A tryptophan, the only one in the target, lay in a mostly helical site that mixed nonpolar side chains with acidic loops. The target was a DNA repair protein from Pasteurella multocida, possibly just one domain of it, and the binder was a 93-residue minibinder.

Target sequence: MFIQNLNKEQQSAFLFLAQELIKADGTLEKAEVAILETLKQQTFPDTTEKEIALDKLPQVFNTKIATNSALLELIAIAHADEQYHENEKSLISTYAQAFNVNQDTLFLLETWVKKQIELSKEAMQLLNQ

Starting binder sequence: SNNFLSANLLNWNLKLLLIILYKKIKRVIKKIEKKKKEIKDGKGKDDKDKEEIKKLKAKLQELRPAAILVMQMSGDPRSYYKDFAWIYEVLYN

Predicted complex (target, then binder):
């Protein structure tokens, strides 16, 4: 679990970025709360989202492991619905730039996430046999 | 055996499945609400829009138990009835 590679401050910042991403394709408060609660189950106790300015991301996420862990989780949220909206794509691109993650690294992370999503869908199809 | 690595990846995949199911549920509910609004505003053709709402509700009835199953497999405490009341209201209102 990549959220567990983050300290509590990094987890709170991650939850804020995730909340903004979840809202990017429109608002349905109950579904957004449900998704955010799913992420919070992977955080330290009593961790809540805390707003962060994008220019502060490299200061808070100060290792490659923390940066790539956060970005990989955000990419997974954005790609979870195969109807990936332009708003989510734009926000992922904005996050990658704010993290100082180059396009080659971003491509590797996105490719890995897409493979995991395909495996997850295959698992659901097998369970429905 | 390296059980903590296996458990961490399994938990991540179950979390990902649940997020996939919630995003699909969100999308279907938003489509239902949009169609209901169009009918109320007199902009839709009632018979076609009512049939589309019926198809969307059938999709929602497939997604709801899948989400419950993934919650149960992951030990998610939200598997109780209360956390699904908002989906039930869309189905029957």
């Amino acid at each position: 679990m990549f959220i567990q590679n983050l300290n509590k401050e990094q987890q709170s910042a991650f939850l804020f970025l995730a909340q903004e991403l979840i809202k990017a394709d429109g608002t349905l408060e109950k579904a957004e709360v449900a998704i955010l609660e799913t992420l919070k189950q992977q955080t330290f106790p009593d961790t809540t989202e805390k707003e962060i300015a994008l220019d502060k991301l490299p200061q808070v996420f100060n290792t490659k492991i923390a940066t790539n862990s956060a970005l990989l989780e955000l990419i997974a949220i954005a790609h979870a619905d195969e109807q990936y909206h332009e708003n989510e794509k734009s926000l992922i691109s904005t996050y990658a730039q704010a993290f100082n993650v180059n396009q080659d690294t971003l491509f590797l992370l996105e490719t890995w996430v897409k493979k995991q999503i395909e495996l997850s869908k295959e698992a659901m199809q097998l369970l429905n046999q | 055996s390296n059980n903590f690595l296996s458990a961490n990846l399994l938990n991540w995949n179950l979390k990902l499945l649940l997020i996939i199911l919630y995003k699909k549920i969100k999308r279907v509910i938003k489509k239902i609400e949009k169609k209901k609004k169009e009918i109320k505003d007199g902009k839709g053709k009632d018979d076609k829009d009512k049939e589309e709402i019926k198809k969307l509700k059938a999709k929602l009835q497939e997604l709801r138990p899948a989400a419950i199953l993934v919650m149960q497999m992951s030990g998610d405490p939200r598997s109780y009835y209360k956390d699904f009341a908002w989906i039930y209201e869309v189905l029957y209102n």

Every structure and change in binding described here came from a computational model that scored predicted interfaces, and none was measured.

The binder's first helix made most of the starting contacts. Its W12 rested against the target's W112, while its K23, K26 and R27 paired with target carboxylates. Each variant was made from the best design so far and compared with it, and all swaps were in the binder.

N8Q with W86A was far inferior by the score and was dropped. Binder N8 had only grazed target M1 and Q4, whereas W86, in the third helix, had lain against target K30 and A31. The variant could not be placed reliably. Losing the large indole ring was a plausible cause, though the swaps were not tested separately.

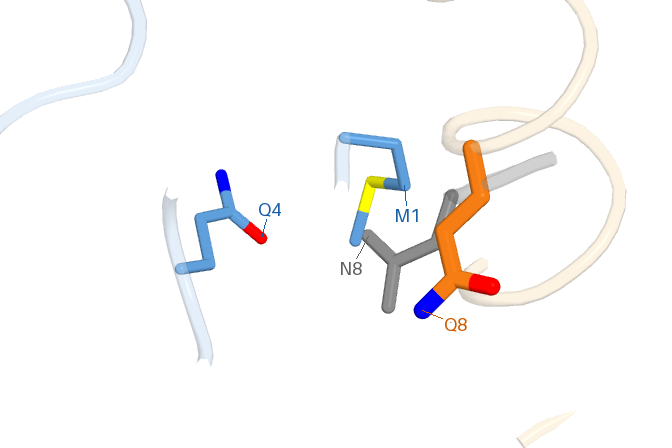
The N8Q swap beside target M1 and Q4, with the old side chain in gray, the new one in orange and target residues in blue. Here and below, any dashes link polar atoms that lie close in one sampled model; only those that persist from model to model count as bonds in the text.

N8E with R27G left the score essentially level, so the starting design stayed. The new glutamate leaned on target M1, while binder N11 lost that contact. Glycine gave up the arginine's salt bridge to target D81 and its contact with Q83. That bridge therefore looked dispensable, unless the other swap had compensated.

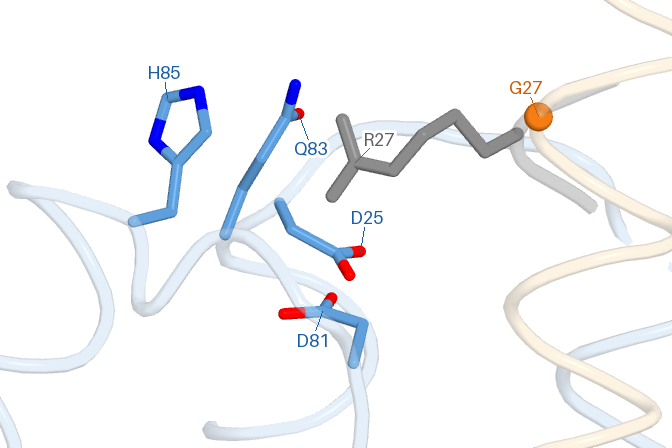
The R27G swap, with target D25, D81, Q83 and H85.

The pair L17Y and L69Q was expected to enhance affinity and became the best design so far. Leucine 17 had touched target M124, and tyrosine reached K121 as well. In the second helix, glutamine 69 formed a hydrogen bond to target N128 where leucine had made no lasting contact, and binder M73 settled against M124. Broader coverage of the target's C-terminal helix probably helped, through either swap or both.

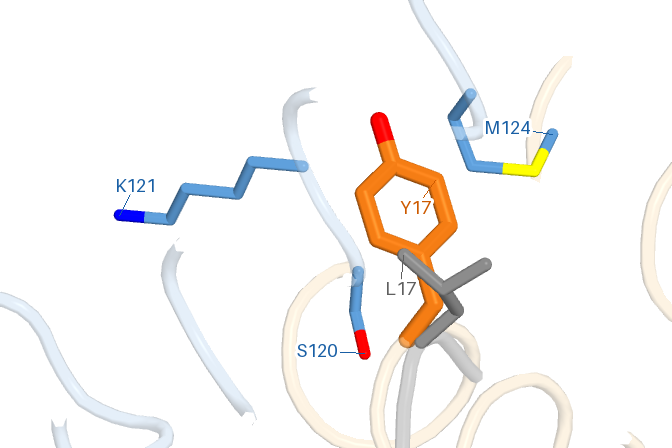
The L17Y swap, with target S120, K121 and M124.

Together, N13L, K15N and Y22F were superior by the score, and all were carried forward. Leucine 13 traded a hydrogen bond to target S120 for packing across Q116, L119 and S120. Asparagine 15 kept the contact with target T38 but gave up the lysine's hydrogen bond to Q42 and salt bridge to E73. Phenylalanine 22 covered target A34 and I35 as tyrosine had. Added nonpolar burial may have outweighed the lost polar bonds, although no swap could be credited alone.

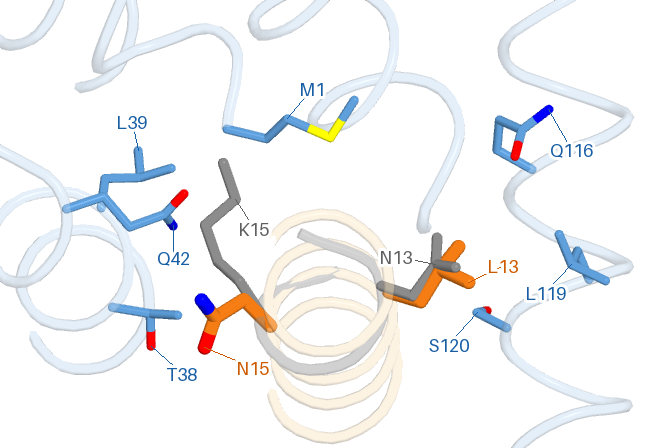
The K15N and N13L swaps, with target residues including T38, Q42, Q116, L119 and S120.

Y17E with K26I was expected to reduce affinity and was set aside. Glutamate 17 hydrogen-bonded to target S120 and still touched M124, but lacked the ring's contact with K121. Isoleucine 26 lay against target T27 and A31, with no charge to maintain the lysine's salt bridge to E32. Either loss could have accounted for the decline.

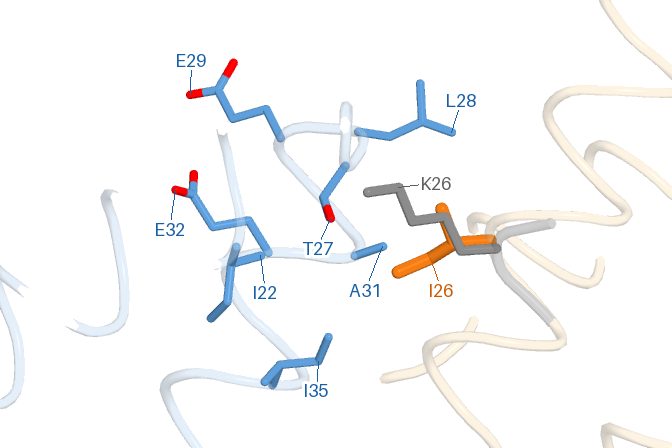
The K26I swap, with target residues including T27, L28, A31 and E32.

Combining N15Q and W86Y gave a variant that was far inferior by the score. Binder N15 had rested on target T38, and W86 on target K30 and A31, but the model found no dependable arrangement after the swaps. This second setback involving W86 suggested that even another aromatic ring might not replace it, though the longer side chain at 15 could also have been responsible.

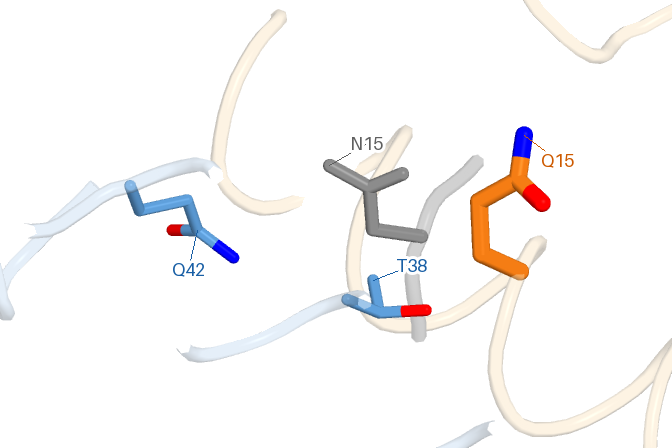
The N15Q swap, with target T38 and Q42.

L9H and K30L produced a design superior by the score, which took over as the best design so far. Histidine 9 preserved the contact with target M1 and added a hydrogen bond to Q116. Binder K30 had only brushed target A24 and E29, whereas leucine sat against G26, where the absence of a side chain leaves backbone accessible. Binder K23 also gained a salt bridge to target D81 and a hydrogen bond to the A78 backbone, so the benefit may have been spread along the helix.

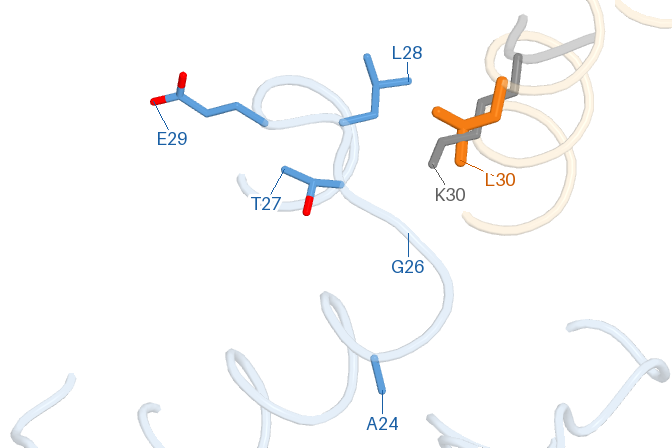
The K30L swap, with target A24, G26, T27, L28 and E29.

The loop swaps P77L and R78L were expected to reduce affinity sharply. Binder R78 had hydrogen-bonded to target T38 and the backbone of A34 while lying against E37, and P77 had been just within reach of Q41. Neither leucine held a steady contact. A leucine side chain cannot donate hydrogen bonds, and removing the proline may also have loosened the loop.

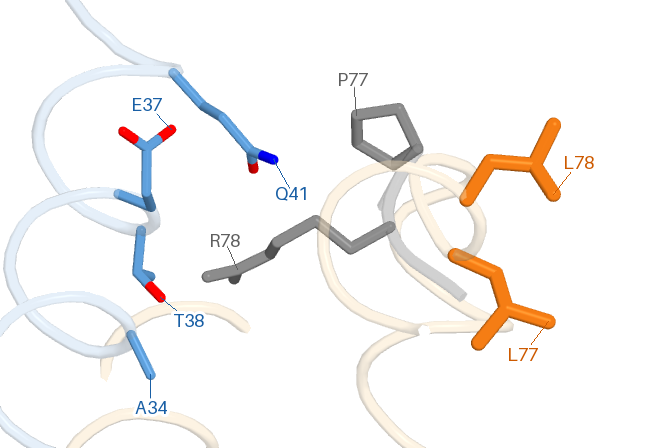
The R78L and P77L swaps, with target A34, E37, T38 and Q41.

With N8L and R27Q, predicted affinity was about unchanged, and the swaps were not kept. Leucine 8 touched target M1. Glutamine 27 hydrogen-bonded to target D25 in place of the arginine's links to D81 and Q83, and binder K23 also lost its bridge to D81. As with glycine earlier, a neutral residue at 27 appeared to be tolerated.

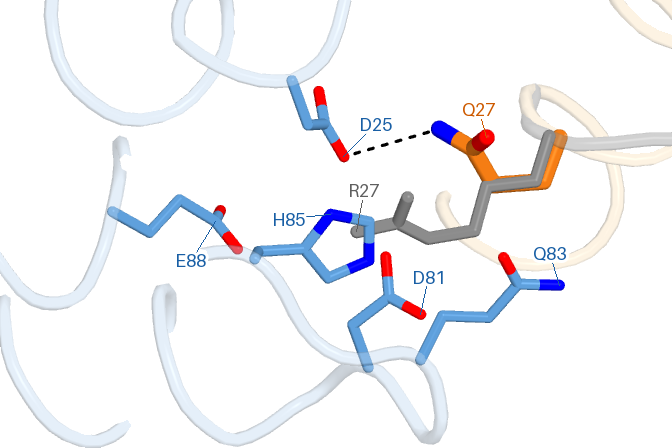
The R27Q swap, with target D25, D81, Q83, H85 and E88.

The variant carrying Y17R, R27E and F84L was far inferior by the score. It had no trustworthy docked structure, so only the old contacts offered clues. Arginine 17 would have replaced a ring lying on target K121 with a like charge, and glutamate 27 would have faced target D81. Repulsion at either place was conceivable. Binder F84 had made no steady target contact, but might have supported the fold.

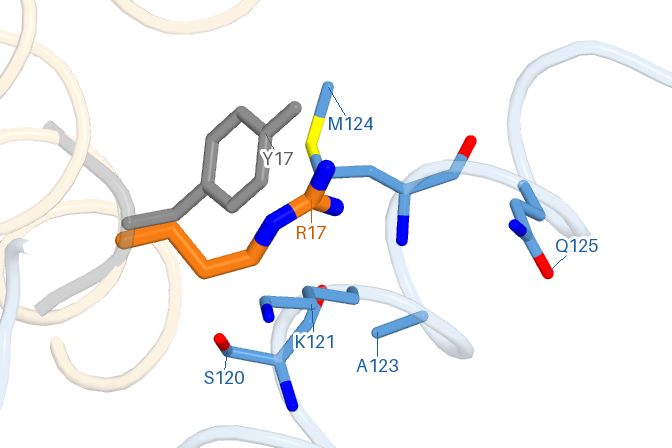
The Y17R swap laid onto the earlier design's pose, with target residues including S120, K121 and M124.

D76E with F84M was expected to reduce affinity. In the binder's loop, aspartate 76 had hydrogen-bonded to target Q41, while the longer glutamate merely rested against it. Position 84 stayed off the target with either side chain. The extra methylene may have spoiled the bond's geometry, although an internal effect of the methionine remained possible.

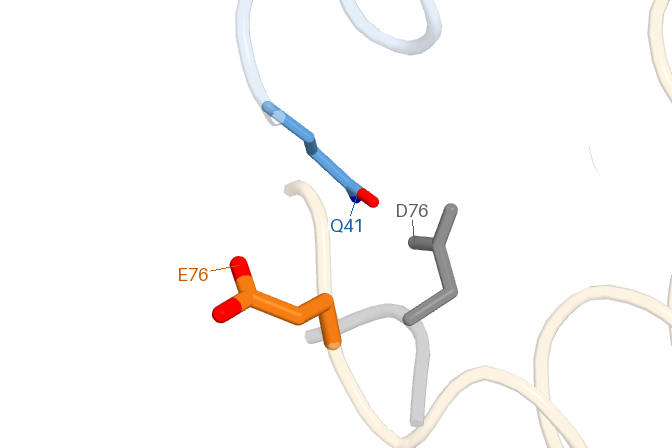
The D76E swap, with target Q41.

S1D, L14F and K26E together proved far inferior by the score. Binder S1 had held no steady contact, and L14 had only skimmed target M124 and L127. Binder K26, in contrast, had bridged target D25 and E32 and hydrogen-bonded to the backbone of I22 and G26. No reliable complex emerged, but a carboxylate among those oxygen atoms seemed the likeliest cause.

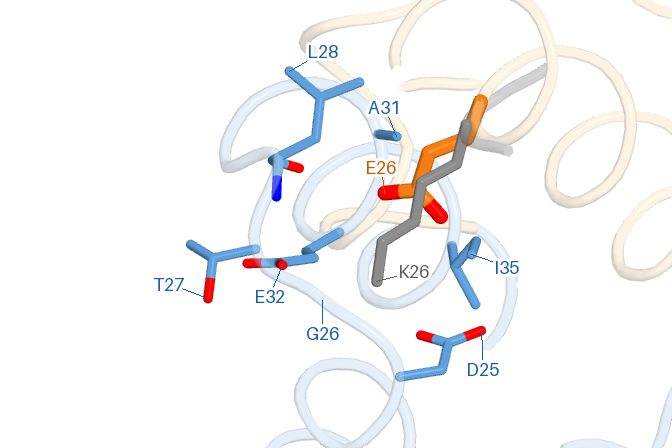
The K26E swap laid onto the earlier design's pose, with target residues including D25, G26, L28 and E32.

A large reduction in affinity was expected from D76S with W86D. Serine 76 scarcely reached target Q41, and aspartate 86 left A31 and made only glancing contact with target K30, despite their opposite charges. Binder R78 lost its hydrogen bonds too. New packing of binder Y80 on target E37, T38 and Q41 evidently did not compensate. Position 86 appeared to need a broad surface more than a charge.

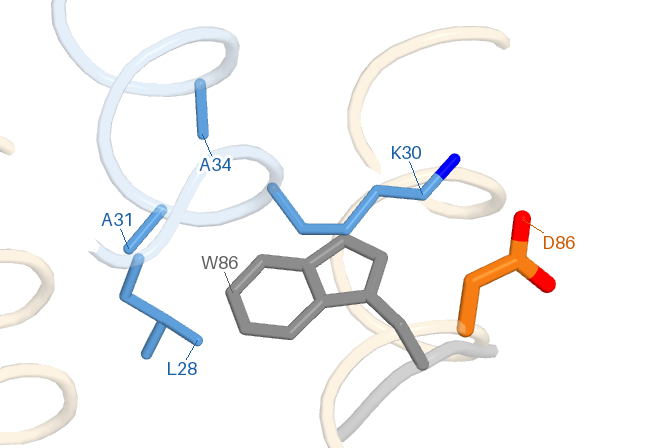
The W86D swap, with target L28, K30, A31 and A34.

W12L paired with D76E was far inferior by the score. Binder W12 had nestled among target M1, F2, E73, W112 and Q116, hydrogen-bonding to E73. Leucine reached only M1 and Q42, and binder H9 lost its contacts. Glutamate 76 again touched target Q41 without a hydrogen bond. Since the earlier variant containing D76E had fallen less, the missing tryptophan probably added much of the damage.

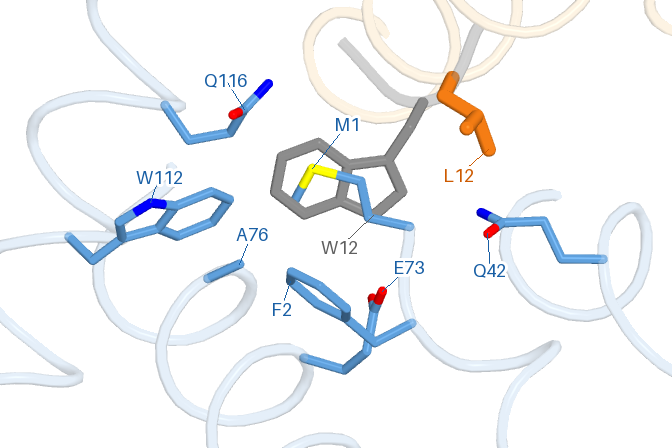
The W12L swap, with target residues including M1, F2, E73, W112 and Q116.

L18A with I29L was expected to reduce affinity greatly. Alanine 18 lost a marginal contact with target T38, and leucine 29 lay on target L28 as isoleucine had. These local changes did not explain so large a drop. Farther away, binder V70, M73 and D76 lost contacts with target M124, L127 and Q41 respectively, hinting at a shift in how the binder sat.

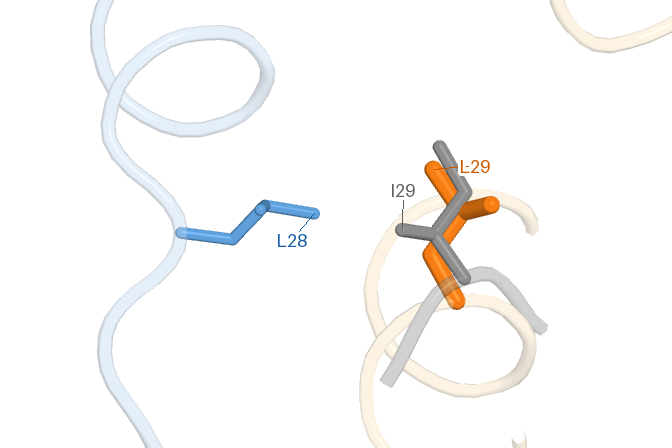
The I29L swap, with target L28.

K24S and V70W came out inferior by the score. Position 24 remained peripheral, grazing target D81 instead of E82. Tryptophan 70 added target L127 to the valine's contact with M124, but binder M73 lost M124 and binder K23 lost its bridge to D81. The bulky ring may have crowded its neighbor, while serine removed a positive charge near an acidic loop.

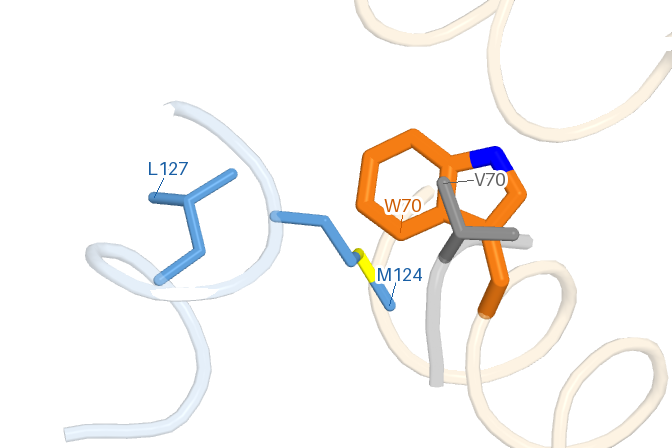
The V70W swap, with target M124 and L127.

For S1R, I19Y and K26H, the expectation was a steep reduction in affinity. Arginine 1 stayed clear of the target. Tyrosine 19 kept target I35 and T38 but exchanged L39 for I77. Histidine 26 touched target T27 and L28 and bonded to the L28 backbone, without the lysine's bridges to D25 and E32. Binder K23 switched from target D81 to D25. A shorter, mostly neutral residue at 26 and a bulkier one at 19 could both have disturbed the fit.

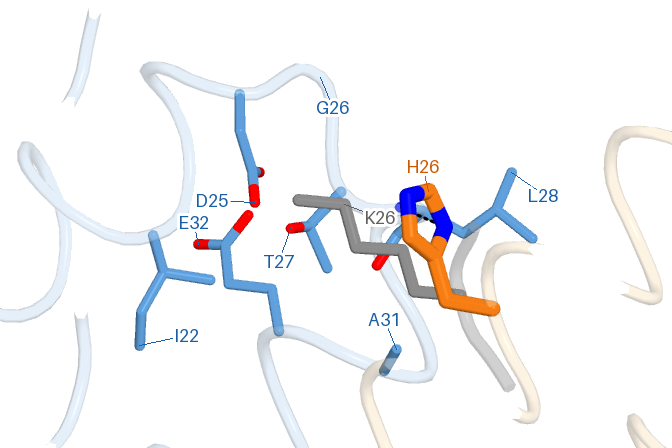
The K26H swap, with target residues including D25, T27, L28 and E32.

L14Y, Y17I and M73G made the design far inferior by the score. Tyrosine 14 gained a firmer contact with target M124, but isoleucine 17 no longer reached K121, and glycine 73 gave up M124 and L127. Binder Q69 and V70 also lost their hold on the target. Glycine, which removes packing surface and tends to destabilize helices, may have unsettled that whole stretch of the second helix.

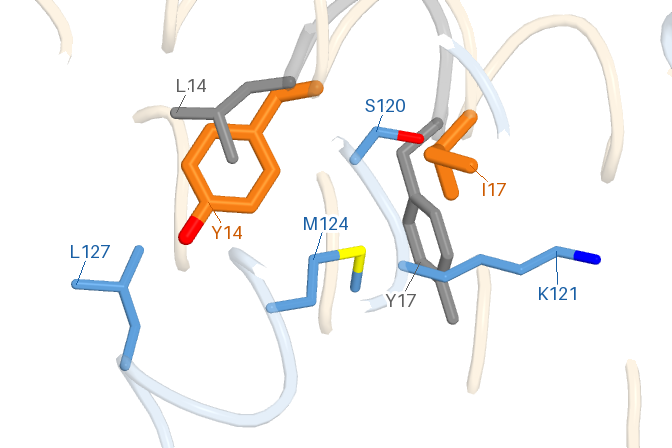
The Y17I and L14Y swaps, with target S120, K121, M124 and L127.

The best design overall carried L9H, N13L, K15N, L17Y, Y22F, K30L and L69Q. It was far superior to the starting design by the score, and its interface was predicted with confidence.

Final binder sequence: SNNFLSANHLNWLLNLYLIILFKKIKRVILKIEKKKKEIKDGKGKDDKDKEEIKKLKAKLQELRPAAIQVMQMSGDPRSYYKDFAWIYEVLYN

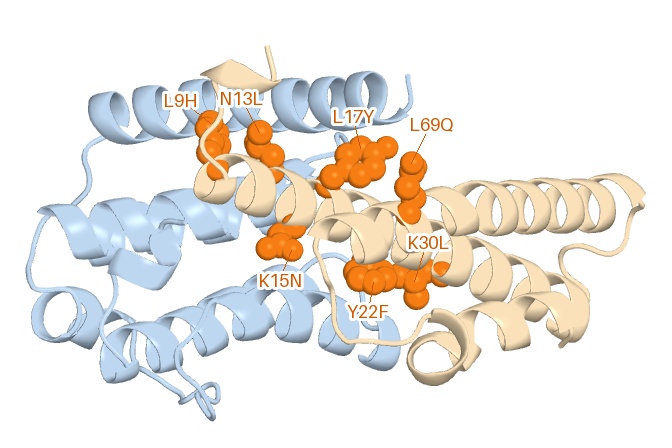
The whole final complex, with the target in pale blue, the binder in pale orange and the side chains that differ from the start as orange spheres.

Because swaps always came in groups, the preferences at single positions remained inferences. The predictions favored a long first helix with tryptophan at 12 against target F2, E73 and W112, and nonpolar residues at 13, 16, 19, 20 and 22. Histidine at 9, tyrosine at 17 and leucine at 30 extended that face. Lysines at 23 and 26 suited the target's carboxylates and backbone oxygens, whereas positions 8 and 27 accepted some variety.

Beyond that helix, the predictions favored binder Q69, V70 and M73 against target M124, L127 and N128, binder D76 and R78 for hydrogen bonds to target Q41 and T38, and tryptophan at 86 over target K30 and A31. They argued against shrinking either interface tryptophan, replacing K26 or Y17, putting acidic residues opposite the target's acidic loops, altering the loop from 76 to 78, and placing a bulky ring at 19 or 70 or glycine at 73.